Student: The target is a T9SS C-terminal target domain-containing protein from Chryseobacterium: MKKLFLLAAAFISFSLSAQSLPPVYIQNYTPNYVEFTLNKSNLGNVGGGCTPTLESRDATNNLLKLGFTNNPSISIDANYDGNVNNTFALNTAVPTTPQVGRWIVNANYAAPFTAPSGVLTTFSTATTWTGTKFGIKDQSGVNTGGYYYLGQICGSSTVISDLTGNVIPSNMSGGAFFTAGGATWIVIY

The starting minibinder has 65 residues: EFTLDDFERKFLNSPDFYRFGRRNPRLYHIFFSIMRRALSLGFSEEQMEELSEALLDIFDKHLRR

Modelled complex:
């Protein structure tokens, strides 16, 4: 009885946490920090405001922060599984990935998810990577512009795929949001 | 196994890509850095072609200046 129960419990836990979903890749080619959120939503549920919505924070309730290199031909990368349960742990394959500490569901900022759960599995499968809000901090930690959005907008057929029409700081050249190879890509350059 | 060298040889016969590399060497290097990363993530030749088309479409806006 105990041995079978432990095997079943281990199997259930593994299935809930380890299931992979289409990922998002983020690449920083600038010599600056990228502070960002990642958004998942259900774009098919326009009448419900595209809920469920998921929004990321680090463990101290700050924006995620992706590092930089001074070599313009090299990016610092972050890779996130579309199953957001897998974003709380260090990504050993891409260790520059900032760990998510909080997933805010349906704008409930008072009660974020801080650990893997079956509920986050359900929300992960019901949503797609829809966008990012990000800003640039220079190497002195100074925000050198506003915040920008790349991605899809609930109820709109338009995808904001680049920063055309934005006033951007002199220490970056642009941004891109697109899908390819079963993944979502965000490139800041 | 499809390599970045295989991909580069396929693309170096393209006049548009040659002009891209001459007009914006930084974006050229970023393009191939992304493609190299995609190979390390296990992208197939078909996925690499899809990725390259998406990237070139976005970067083309910088080449029209």
């Amino acid at each position: 009885m105990k041995k079978l129960f432990l095997l079943a419990a281990a199997f259930i836990s593994f299935s809930l946490s380890a299931q992979s979903l289409p990922p998002v890749y983020i690449q920083n080619y600038t010599p600056n920090y990228v502070e960002f959120t990642l958004n998942k939503s259900n774009l098919g549920n326009v009448g419900g405001g595209c809920t469920p919505t998921l929004e990321s924070r680090d463990a101290t309730n700050n924006l995620l922060k992706l590092g930089f290199t001074n070599n313009p031909s090299i990016s610092i990368d972050a890779n996130y599984d579309g199953n957001v349960n897998n974003t709380f742990a260090l990504n050993t394959a891409v260790p520059t990935t900032p760990q998510v500490g909080r997933w805010i569901v349906n704008a409930n900022y008072a009660a974020p998810f801080t650990a893997p759960s079956g509920v986050l599995t359900t929300f992960s499968t019901a949503t797609t990577w829809t966008g990012t809000k990000f800003g640039i901090k220079d190497q002195s930690g100074v925000n050198t512009g506003g915040y920008y959005y790349l991605g899809q907008i609930c109820g709109s057929s338009t995808v904001i795929s680049d920063l055309t029409g934005n006033v951007i700081p002199s220490n970056m050249s642009g941004g891109a949001f697109f899908t390819a190879g079963g993944a979502t890509w965000i490139v800041i350059y | 196994e499809f390599t970045l060298d295989d991909f580069e040889r396929k693309f170096l016969n393209s006049p548009d890509f040659y002009r891209f590399g001459r007009r914006n060497p930084r974006l050229y290097h970023i393009f191939f850095s992304i493609m190299r990363r995609a190979l390390s993530l296990g992208f197939s030749e078909e996925q690499m072609e899809e990725l390259s088309e998406a990237l070139l479409d976005i970067f083309d806006k910088h080449l029209r200046r």

Where do they meet?

Tutor: Binder helices 3 and 4 and their connecting loop cover target strands bearing Y25, F178, W185 and Y189, with target Y29, D77 and D162 around them. All structures and binding effects here are computed estimates, awaiting experimental confirmation.

Student: What does I30->V/E50->R/L51->K/K61->E do to the binder?

Tutor: Predicted affinity falls. The variant has no reliable pose, so explanations are inferences. L51->K puts charge against target F178 and W185, while K61->E turns a salt bridge with target D162 into likely repulsion.

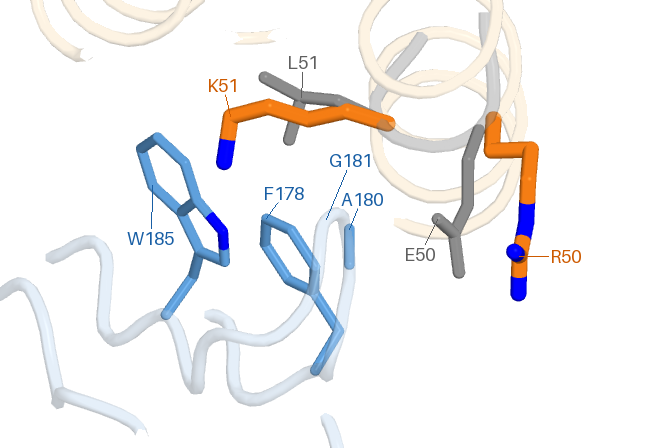
L51->K and E50->R laid onto the earlier pose near target F178, A180, G181 and W185, with old side chains gray, new ones orange and target residues blue. Throughout, dashed lines are the polar contacts of just the one model drawn; only those that persist from model to model count as bonds in the text.

Student: And R26->K/I30->R/F43->Y/K61->R?

Tutor: This step is predicted to be harmful, leaving the binder's placement uncertain. I30 lies against target Y29, where a charged arginine may fit poorly, but no single replacement can be blamed.

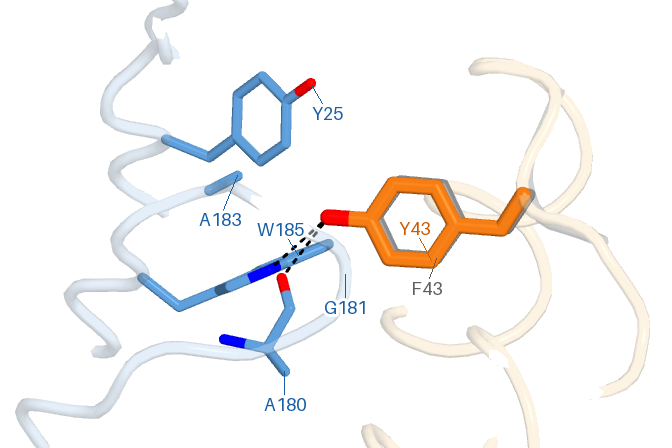
F43->Y near target Y25, A180, G181 and W185.

Student: What about L27->A/I30->Q/S33->P/K61->G?

Tutor: It is expected to reduce affinity, and no dependable pose emerges. Proline cannot make S33's hydrogen bond to target Y29 and may distort helix 3. Alanine offers target Y189 less surface than leucine.

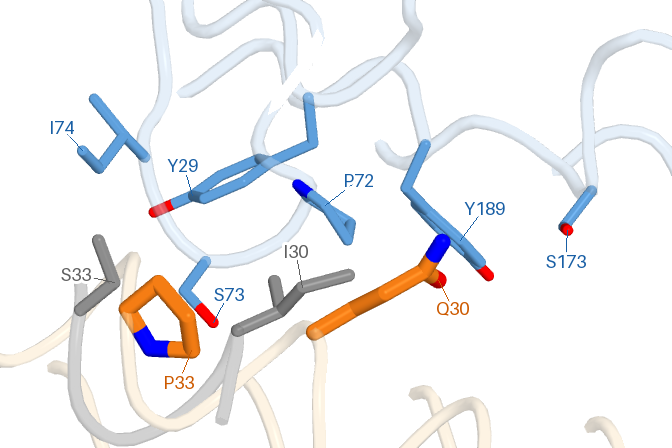
S33->P and I30->Q near target Y29, S73 and Y189.

Student: How does Q47->Y/L55->K fare?

Tutor: Predicted affinity drops, with the pose unresolved. In helix 4, Q47 hydrogen-bonds to the backbone of target G181 and L55 rests on target F178. Lysine probably suits that ring less well.

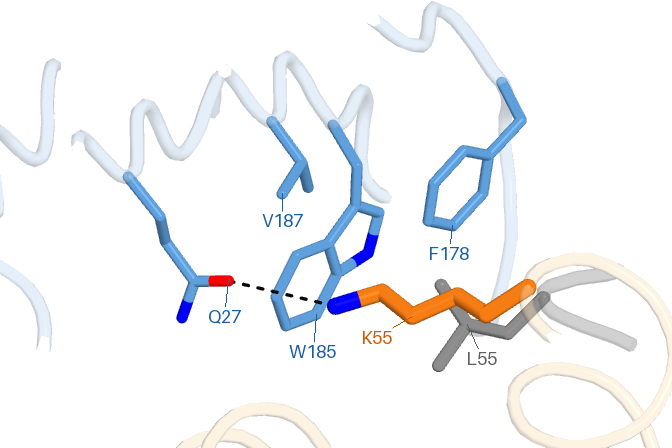
L55->K near target F178, W185 and V187.

Student: And L27->E/Q47->N?

Tutor: The pair is predicted to be harmful, with no trustworthy placement. Glutamate brings charge to a hydrophobic contact with target Y189, and the shorter asparagine may not reach target G181.

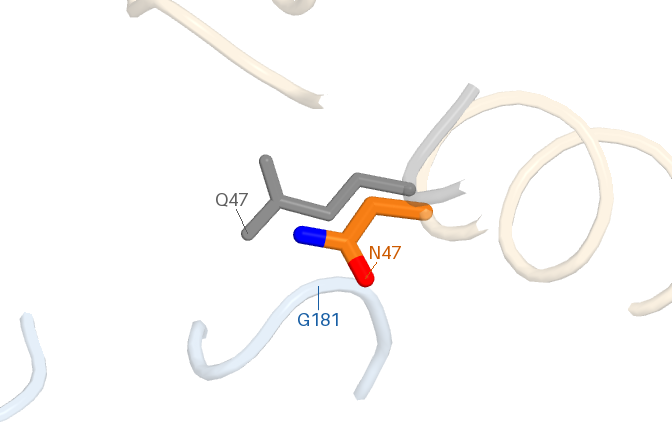
Q47->N beside target G181.

Student: What happens with A38->L/L55->F?

Tutor: Predicted affinity falls, and the geometry is uncertain. A38 touches target W185 and L55 touches target F178. Both stay hydrophobic but grow, so crowding is plausible.

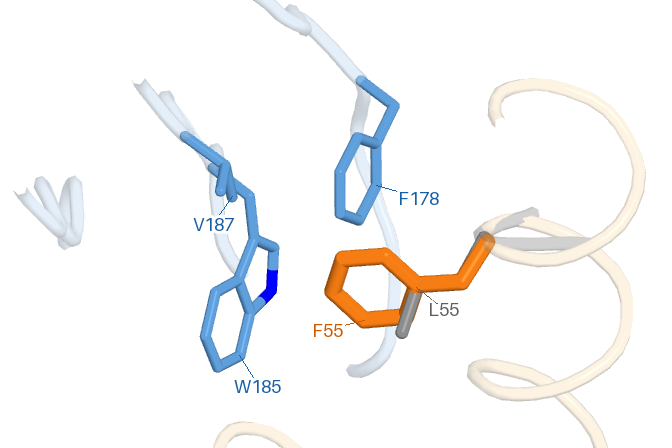
L55->F near target F178, W185 and V187.

Student: And R37->M/L51->M/L55->A/K61->H?

Tutor: These are expected to reduce affinity, and yield no convincing pose. They remove the positive charges paired with target D77 and D162 and alter the leucines covering target F178; either could matter.

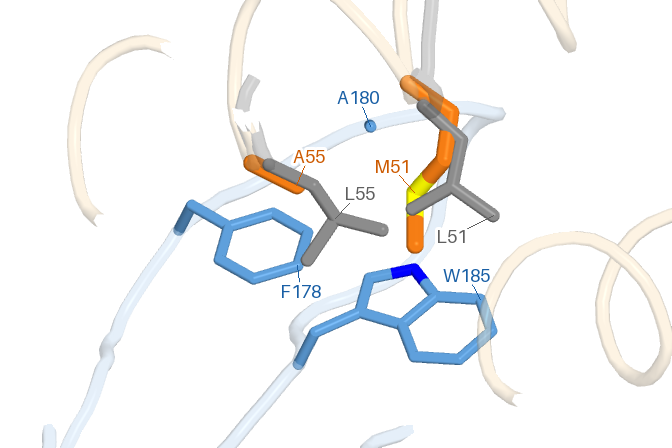
L51->M and L55->A near target F178, A180 and W185.

Student: What about L27->V/L55->K?

Tutor: Again predicted affinity falls, without a settled pose. Valine may reach target Y189 less well, and lysine again replaces the leucine on target F178. That suggests L55 matters, though it never changes alone.

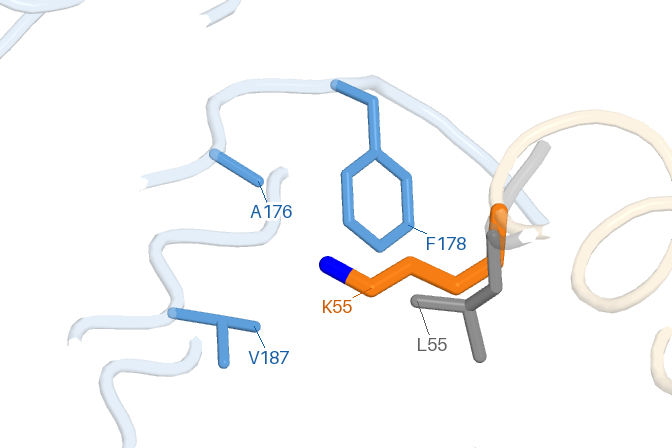
L55->K near target A176, F178 and V187.

Student: And F43->T/F59->E?

Tutor: This is predicted to be harmful, and placement is unclear. The loop's F43 contacts target Y25, G181 and W185, while F59 meets target Y189. Removing both rings probably sacrifices hydrophobic packing.

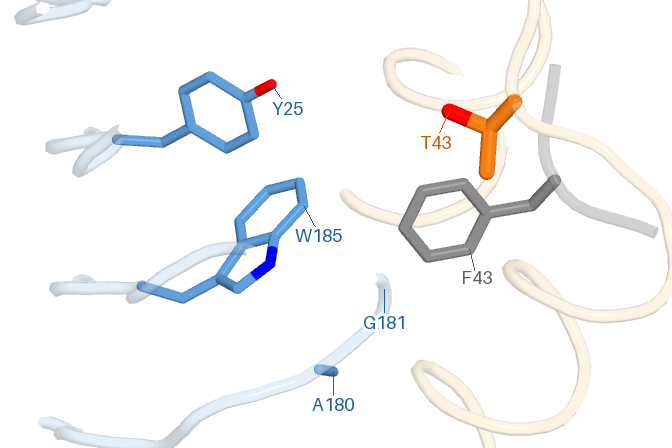
F43->T near target Y25, G181 and W185.

Student: What does H29->Q/R37->Y/Q47->T/A54->Y give?

Tutor: It is predicted to be harmless, with about the same affinity. Binder position 29 stays peripheral. Y37 trades the salt bridge with target D77 for packing on target Y25 and W185, and Y54 hydrogen-bonds to target F177's backbone. However, binder positions 47 and 50 lose their hydrogen bonds to target G181, and S33 its bond to target Y29. Gains and losses may cancel. The start remains the best design so far.

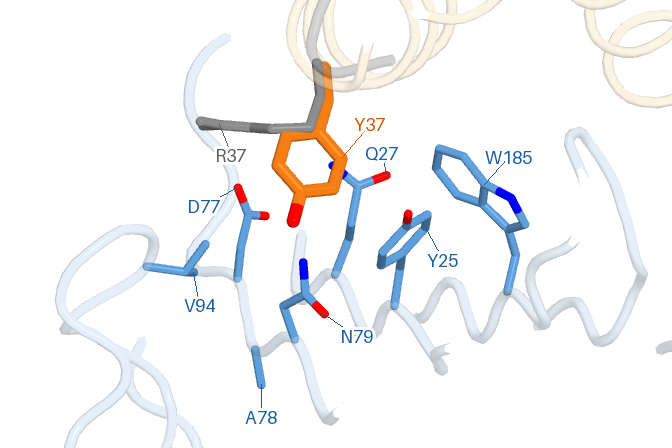
R37->Y near target Y25, D77 and W185.

Student: And F43->Y alone?

Tutor: Predicted affinity rises sharply, and this replacement is kept. The ring still touches target G181 and W185, while tyrosine adds hydrogen bonds to W185 and the backbone of target A180. Its hydroxyl apparently finds polar partners without giving up aromatic packing, a benefit hidden in the earlier combination.

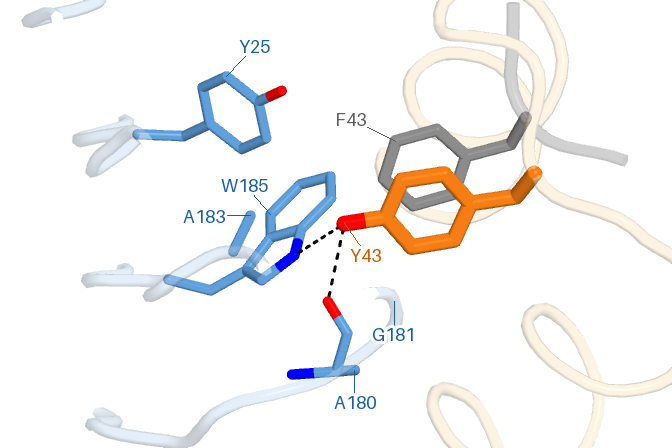
F43->Y near target Y25, A180, G181 and W185.

Student: Building on that, what about R37->Y/I58->V?

Tutor: The pair is expected to enhance affinity and carries forward. Y37 gives up the salt bridge but lies against target Q27, D77 and W185, suggesting a broad ring can substitute for charge. The smaller V58 keeps contact with target A176 and loses target S161. Their contributions cannot be separated.

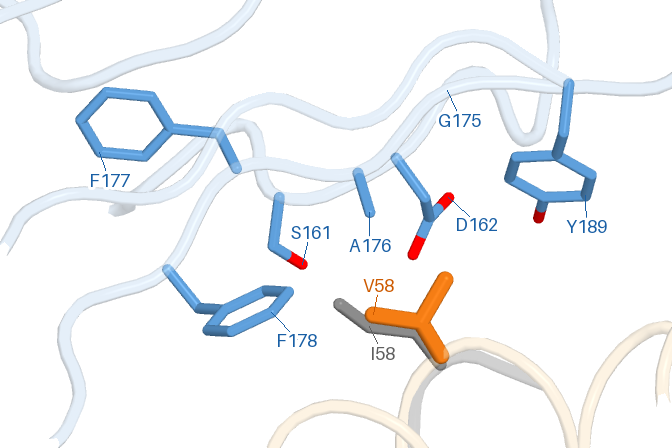
I58->V near target S161, A176 and F178.

Student: And F11->L/A54->Q?

Tutor: This is predicted to be helpful, so both stay. Position 11, in helix 1, makes no lasting target contact, and Q54 touches target F178 as alanine does. Binder I30 and V58 gain contact with target Y189, but the replacements' own contacts do not explain the result.

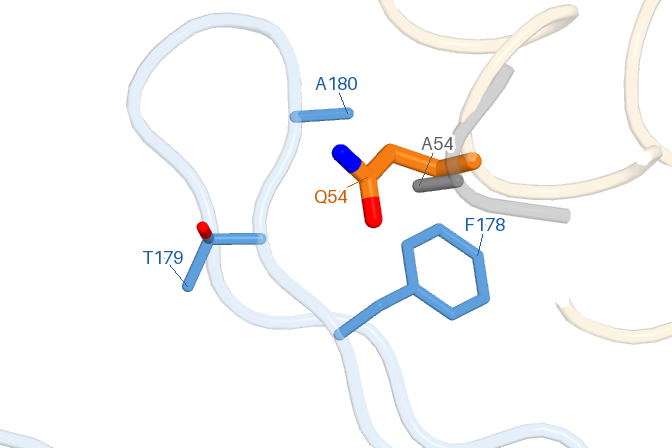
A54->Q near target F178, T179 and A180.

Student: What about I34->K/L41->Y/Y43->F/Q54->R?

Tutor: Predicted affinity falls steeply, with no reliable pose, so none is kept. Y43->F removes the helpful hydroxyl. Lysine also brings a long, charged side chain to I34's place against target Y29, W185 and V187, and Y41 may crowd target Y25.

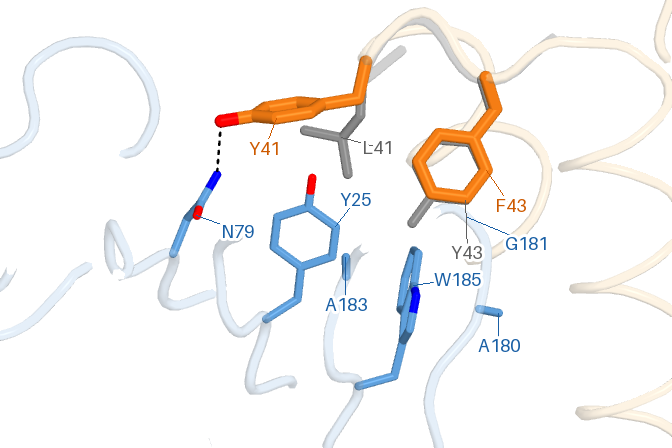
Y43->F and L41->Y near target Y25, A180 and W185.

Student: And S33->H/I34->T/K61->R/R65->Q?

Tutor: Predicted affinity rises, giving a new best design so far. H33 exchanges serine's hydrogen bond to target S73 for one to target Y29, and reaches target I74 and S75. T34 keeps contact with target W185 while hydrogen-bonding to target Q27 and Y29, so a small polar residue seems to suit this spot. Where K61 now only grazes the target, R61 bonds to target S161 and D162. Q65 newly touches target T164. Credit belongs to the group.

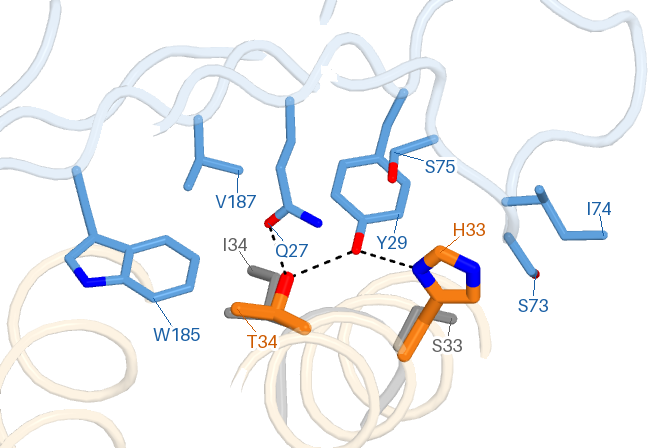
I34->T and S33->H near target Q27, Y29, S75 and W185.

Student: What does R26->H/I30->M/Y37->K/A38->L do?

Tutor: It is expected to reduce affinity greatly and is dropped; the pose is undetermined. Histidine may miss R26's hydrogen bonds to target Y29, P72 and S173. Beside target W185, the Y37 ring disappears and leucine may again be too bulky at position 38.

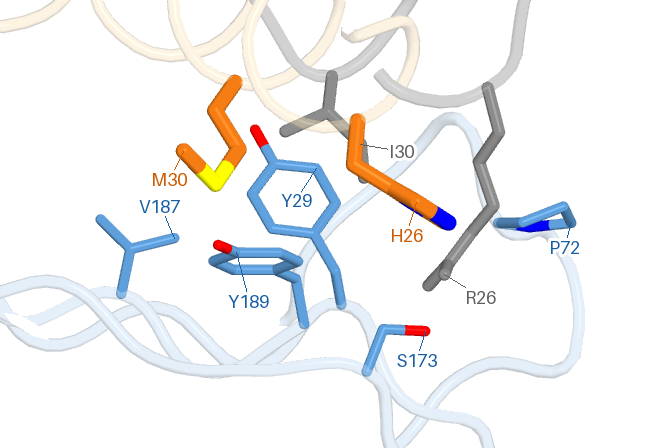
I30->M and R26->H near target Y29, P72 and S173.

Student: Which design is best overall?

Tutor: The one completed by S33->H/I34->T/K61->R/R65->Q, with a confidently modelled interface and predicted affinity far above the start: EFTLDDFERKLLNSPDFYRFGRRNPRLYHIFFHTMRYALSLGYSEEQMEELSEQLLDVFDRHLRQ

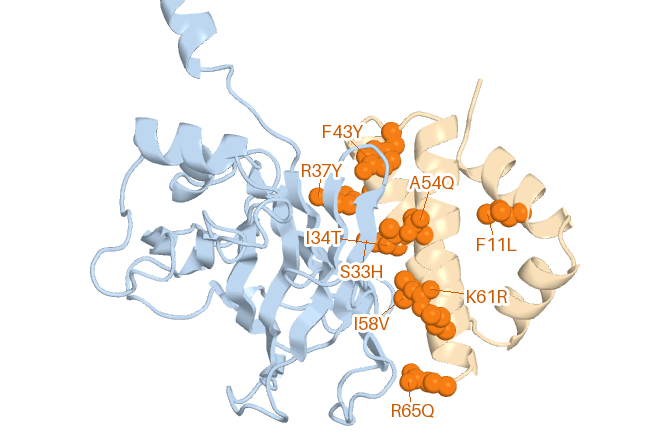
The final complex, with the target pale blue, the binder pale orange and side chains differing from the start as orange spheres.

Student: What does this target want from a binder?

Tutor: The predictions favor hydrophobic packing edged with hydrogen bonds. The clearest preference is tyrosine at binder position 43, bonding to target A180 and W185. Evidence from combined replacements supports small A38 and aromatic Y37 against target W185, leucines 51 and 55 on target F178, and L27 and F59 on target Y189. It also favors R26, I30, H33 and T34 around target Y29, and R61 by target D162. The predictions suggest avoiding charge at the hydrophobic contacts, extra bulk at positions 38 and 55, and proline within helix 3.